The starting design is a 74-residue helical minibinder directed at a PadR family transcriptional regulator from Arthrobacter echini.

Target sequence: MRTILRYVSDGAWPLQWIRACLELAVLGSVIEAPLHGYGIAQHLEGRGFGRLKGGSLYPVLARLENAGHVEAAWQQGDFGPSRKYYTITGAGRRYLTDGLTQWKALARALDPAEEL

Starting binder sequence: SIEELEDELYELAAELGSEDIEALGDLVIMDIKRGLSREELKEDMEEIVAWIAENEGEEAAEQLKEIFEKFLNA

The binder lies with its second and third helices against the target. Along helix 2, its E19, E22 and A23 touch target W74, while D20, A23, L24 and L27 gather around target Y58. Farther along, M30 and R34 meet target Y38. From helix 3, E40 and E43 form salt bridges with target R51 and K53, D44 and I48 meet target G55, and W51 rests on target Y58, P59 and A62.

All structures described here are computed, and the verdict on whether a change helps, harms or leaves binding alone also comes from calculation, not experiment. Each design is compared with the parent sequence, the best one found up to that point.

## Design 1: E22R

E22R, in helix 2, is predicted to bind better. The glutamate lies against target W74. Arginine keeps that contact and adds a hydrogen bond to the backbone of target S82, on a strand. Its longer side chain ends in hydrogen-bond donors, which plausibly lets it reach a backbone carbonyl that glutamate cannot use. This design becomes the parent sequence.

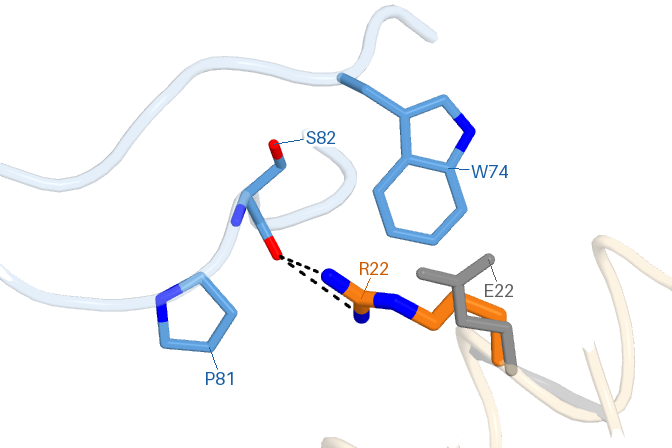
E22R with target W74, P81 and S82; in the close-ups the old side chain is gray, the new one orange and the target's residues blue. Throughout, dashed lines are the polar contacts of just the one model drawn; the text counts only contacts that most of the models share.

## Design 2: E47W

With E47W, in helix 3, computed binding goes down. The glutamate only grazes target G55, whereas tryptophan reaches R6, near the target's N-terminus. That new contact does not explain the loss, though a bulky ring may be awkward at this edge of the site. The parent sequence keeps E47.

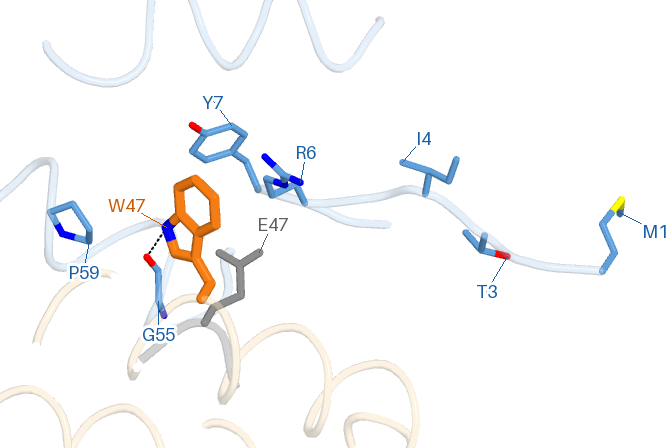
E47W with target residues including R6, G55 and P59.

## Design 3: L27F/D31E/L36D

L27F/D31E/L36D, which alters helix 2 and the loop after it, is predicted to be beneficial. Binder L27 touches target G37, G54 and Y58, and phenylalanine extends that footprint to L57 and L61. Glycines have no side chain, so they leave room for a ring to settle among the hydrophobic residues nearby.

E31 preserves the aspartate's hydrogen bond to the backbone of target G54 and also lies along target K53. In the binder's loop, D36 replaces leucine's packing against K53 with salt bridges to target R51 and K53, although binder R34 now sits near the like charge of K53. Fuller packing and better charge pairing could both contribute, but their shares cannot be separated. All three changes join E22R in the parent sequence.

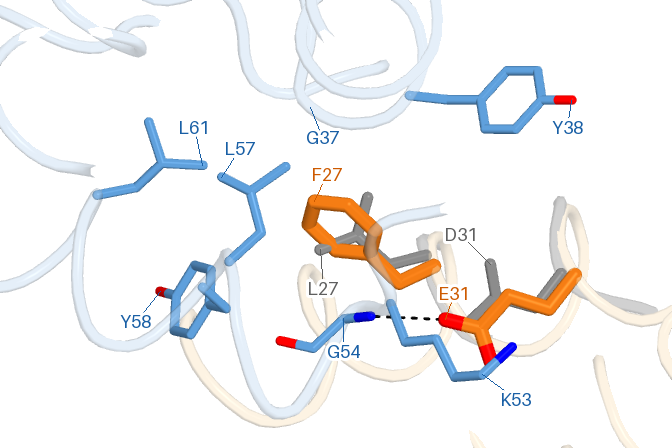
L27F and D31E with target G37, Y38, K53, G54, L57, Y58 and L61.

## Design 4: E47K

E47K is predicted to be neutral. The glutamate in helix 3 brushes target R19, G55 and S56, and lysine brushes just G55 and S56. Tolerance of a reversed charge suggests that this position contributes little electrostatically. The change is not kept.

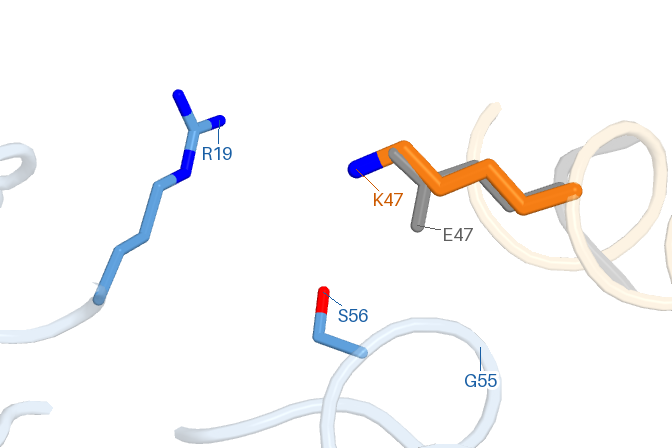
E47K with target R19, G55 and S56.

## Design 5: M30E/E31Q/D36N

M30E/E31Q/D36N is predicted to bind far worse. None of the new residues, at the end of helix 2 and in the following loop, holds a steady contact. Gone are the packing of M30 on target Y38, the hold of E31 on target K53 and G54, and the salt bridges of D36.

The binder also shifts: its D20 leaves target Y58, F27 leaves L57, and L24 now meets G54. Replacing two acids with neutral amides may weaken attraction to the target's basic loop, but this design alone cannot assign the blame. The parent sequence stands.

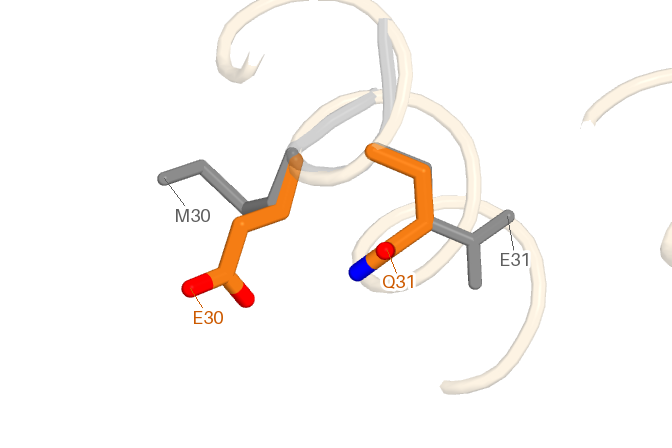
E31Q and M30E, with the old binder laid onto the new pose and no target residue close enough to draw.

## Design 6: M30E

M30E on its own leaves computed binding about the same. Like methionine, glutamate lies against target Y38, and it adds a salt bridge to target R83. The cost of taking a charged group out of water may offset that gain. The collapse in design 5 therefore seems to require E31Q, D36N or both, perhaps acting together with M30E. M30 is retained.

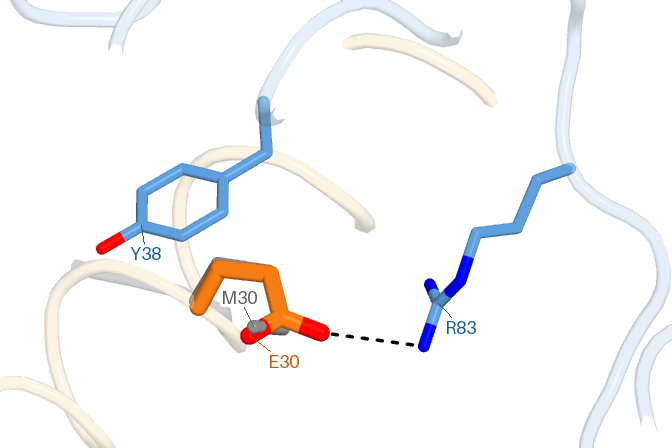
M30E with target Y38 and R83.

## Design 7: D44L

Computed binding goes down sharply with D44L, in helix 3. The aspartate lies against target K53 and accepts hydrogen bonds from the backbone of G54 and G55. With leucine, no reliable placement of the binder is found. Backbone NH groups exposed at the start of a helix are natural partners for a carboxylate, and leucine, though similar in size, cannot satisfy them. D44 appears to be an anchor, and it stays.

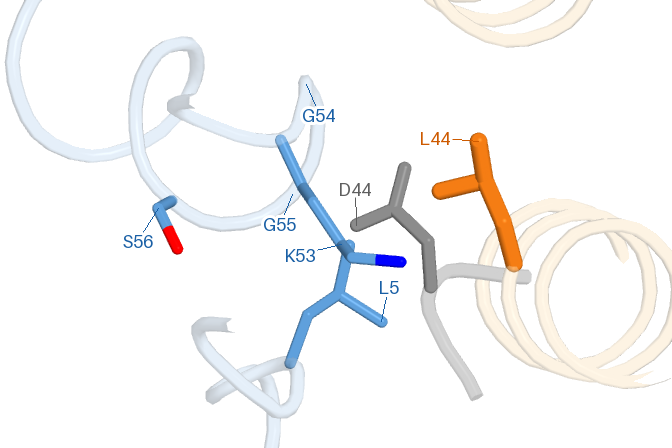
D44L with target L5, K53, G54, G55 and S56.

## Design 8: I48F

I48F, a turn farther along helix 3, is predicted to be deleterious. Isoleucine rests on target G55, and phenylalanine covers G54 as well. Elsewhere, however, binder L24 loses target Y58 and E31 loses its packing against K53. The ring probably crowds its neighbours out of position, so the parent sequence keeps I48.

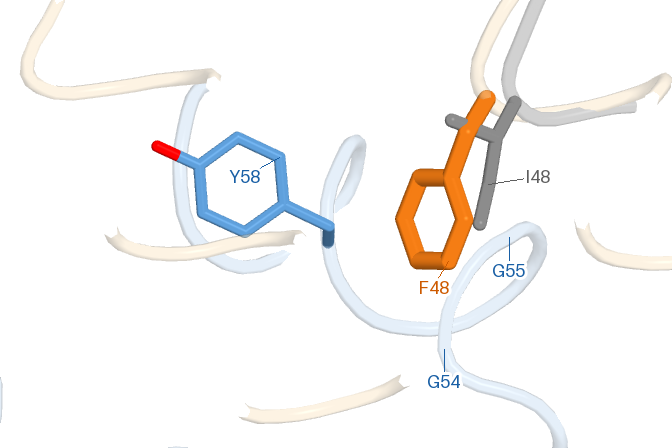
I48F with target G54, G55 and Y58.

## Design 9: D36F

For D36F, predicted binding is essentially unchanged. This loop position trades salt bridges with target R51 and K53 for packing against the same residues, whose long, positively charged side chains can also accommodate an aromatic ring.

The neighbours adjust. Binder E40 forms a salt bridge with R51, while R34 moves away from K53 and swaps its hydrogen bond to the backbone of target L52 for one to Y38. A charge at position 36 thus seems dispensable when other contacts compensate. D36 remains in the parent sequence.

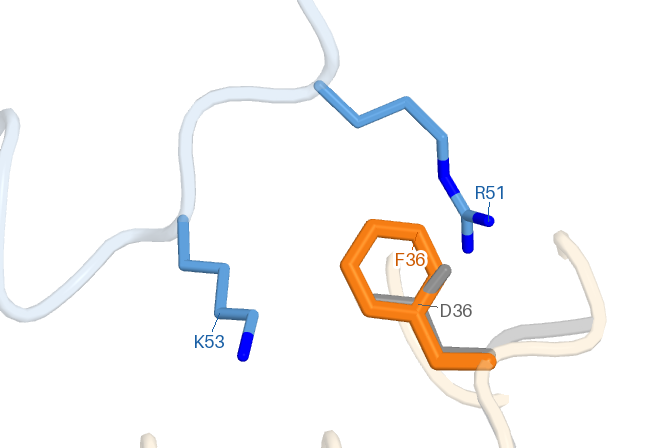
D36F with target R51 and K53.

## Design 10: F27D

F27D, in the middle of helix 2, is predicted to bind much worse. Phenylalanine fills the patch formed by target G37, G54, L57, Y58 and L61, whereas the aspartate variant has no dependable bound arrangement. A short acid would leave this space unfilled and put a charge in largely nonpolar surroundings. The change is discarded.

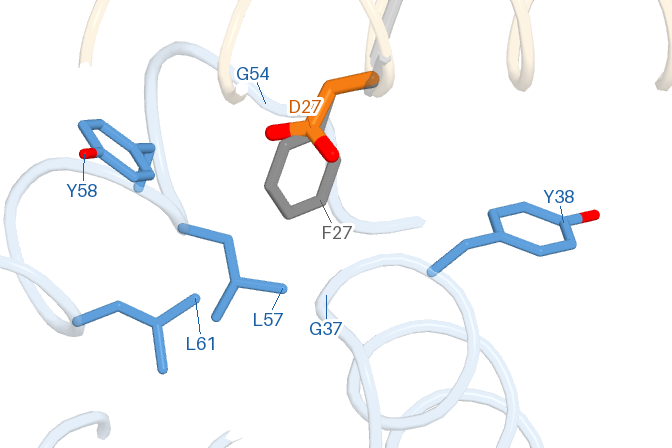
F27D laid onto the earlier design's pose, with target G37, Y38, G54, L57, Y58 and L61.

## Design 11: E47T

E47T makes no appreciable difference to computed binding. Threonine settles against target G55, which glutamate only skims, while binder R34 loses its packing on target Y38 and W51 loses A62. Glutamate, lysine and threonine all fare alike here, suggesting a peripheral position that accepts varied polar residues, though not the bulk of tryptophan. E47 is left in place.

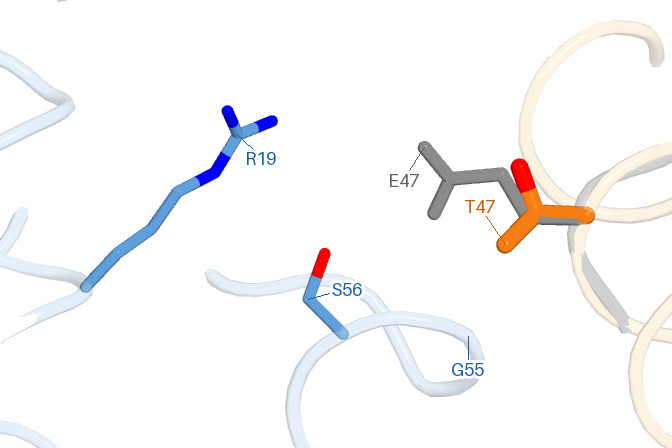
E47T with target R19, G55 and S56.

## Design 12: Y10F/E19A/E31R

The combination Y10F/E19A/E31R is predicted to bind worse. In helix 1, phenylalanine fails to keep the tyrosine's contact with target P81. In helix 2, alanine scarcely reaches target W74, on which E19 rests. R31 gives up the hydrogen bond to target G54 and only brushes Y38 and K53.

Binder D20 also loses target Y58, and F27 leaves L57 while picking up Y38 and A41. An arginine facing the basic loop is a plausible liability, but the other two changes also remove contacts and may share the cost. None is carried forward.

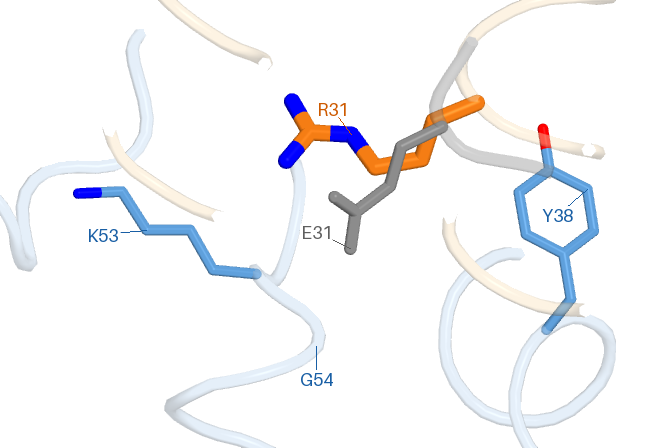
E31R with target Y38, K53 and G54.

## Design 13: D26Y

D26Y, in helix 2, lowers computed binding. Aspartate forms a salt bridge with target R83, which tyrosine replaces with packing and a hydrogen bond. Meanwhile binder R22 loses its bond to target S82, and F27 moves off Y58 and L61 toward Y38 and A41. The lost charge pair and the displacement of F27 probably outweigh what the ring adds. D26 is kept.

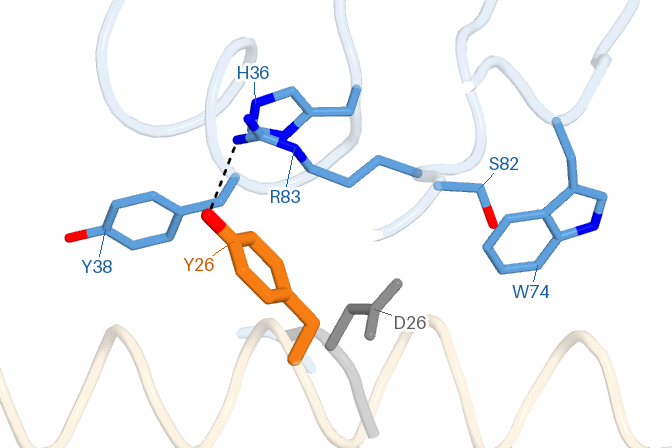
D26Y with target H36, Y38, W74, S82 and R83.

## Design 14: E19D/L24F/F27P

E19D/L24F/F27P is predicted to be strongly deleterious. In the parent sequence, these helix 2 positions touch target W74, Y58 and the patch around L57, respectively. The variant cannot be placed on the target with confidence. Proline is the natural suspect, since it removes the aromatic ring and interrupts helical hydrogen bonding, but the shorter D19 and larger F24 are not tested separately. The parent sequence is unchanged.

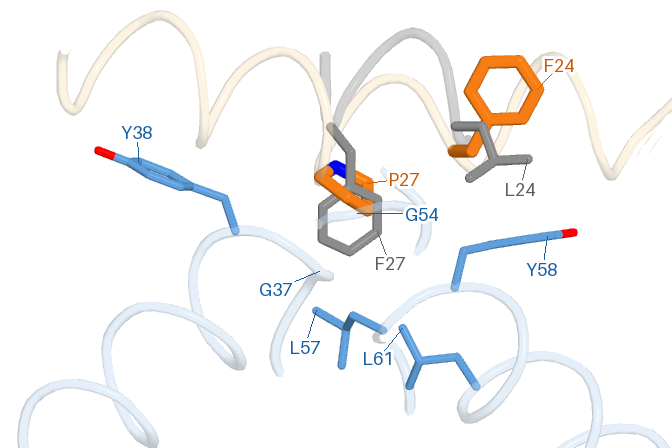
F27P and L24F with target G37, Y38, G54, L57, Y58 and L61.

## Design 15: A23S

A23S is predicted to bind about as well as the parent sequence. Alanine sits in helix 2 between target Y58 and W74. Serine keeps only the Y58 contact, while binder E19 gains a salt bridge with target K84. A second small residue apparently fits, with the loss and gain perhaps balancing. The change is not adopted.

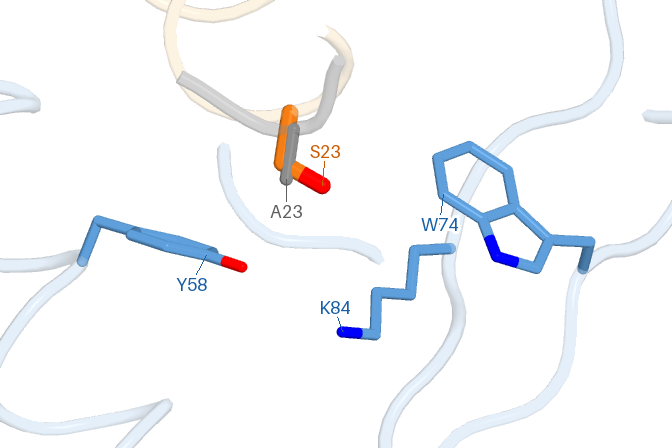
A23S with target Y58, W74 and K84.

## Design 16: R22M/D36Y/E40Y

With R22M/D36Y/E40Y, computed binding goes down. Methionine in helix 2 still lies on target W74 and avoids the like charge of R83, but lacks arginine's hydrogen bond to S82. In the loop, Y36 exchanges the salt bridges for packing on target R51 and a hydrogen bond to Y38. In helix 3, Y40 keeps the glutamate's contact with target K53 and adds packing and a backbone hydrogen bond at R51.

Binder E19 gains a salt bridge with target K84, but D20 loses Y58 and F27 loses L57. Since phenylalanine alone is tolerated at position 36, the cost may lie in losing R22 or removing both acids together, though no cause is isolated. These changes are dropped.

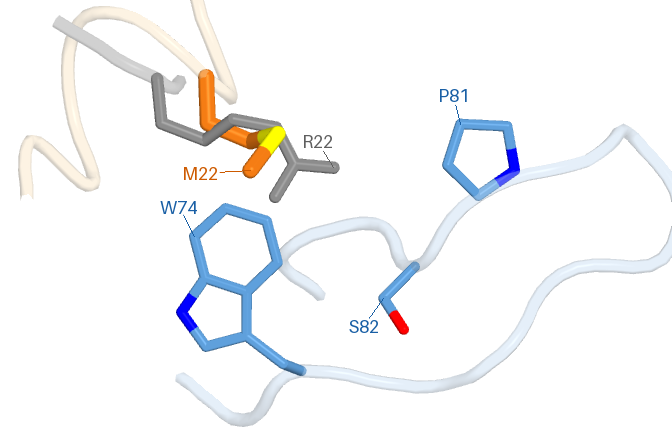
R22M with target W74, P81 and S82.

## The final design

The best design overall is design 3, which carries E22R/L27F/D31E/L36D. It is predicted to bind far better than the starting design, and its interface is modelled with confidence.

Final binder sequence: SIEELEDELYELAAELGSEDIRALGDFVIMEIKRGDSREELKEDMEEIVAWIAENEGEEAAEQLKEIFEKFLNA

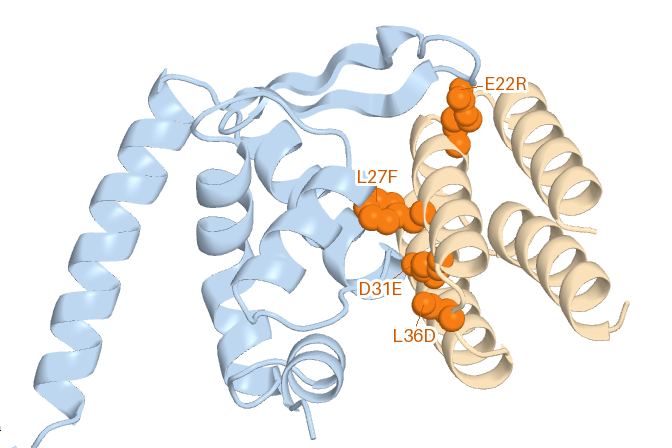
The final complex, with the target pale blue, the binder pale orange and side chains that differ from the start as orange spheres.

## What the target wants

The predictions favor a hydrophobic centre bordered by well-placed polar groups. Binder position 27 suits a large nonpolar side chain such as phenylalanine, reaching target L57, Y58 and L61, while D20, a small residue at 23, L24 and W51 surround Y58. Position 44 favors aspartate against the backbone of target G54 and G55, with isoleucine preferred to phenylalanine at nearby 48.

At the borders, the predictions favor arginine at 22, spanning target W74 and S82, and aspartate at 26, paired with R83. Acids at 31, 36 and 40 complement the target's R51–K53 loop, although their individual worth is uncertain and 36 also accepts phenylalanine. Positions 30 and 47 allow some latitude.

The changes to avoid, by these predictions, are an acid or probably a proline at 27, a nonpolar replacement at 44, and the removal of several acids facing the basic loop at once. Bulky rings at 26, 47 and 48 are also disfavored: each makes new local contacts, yet each lowers computed binding.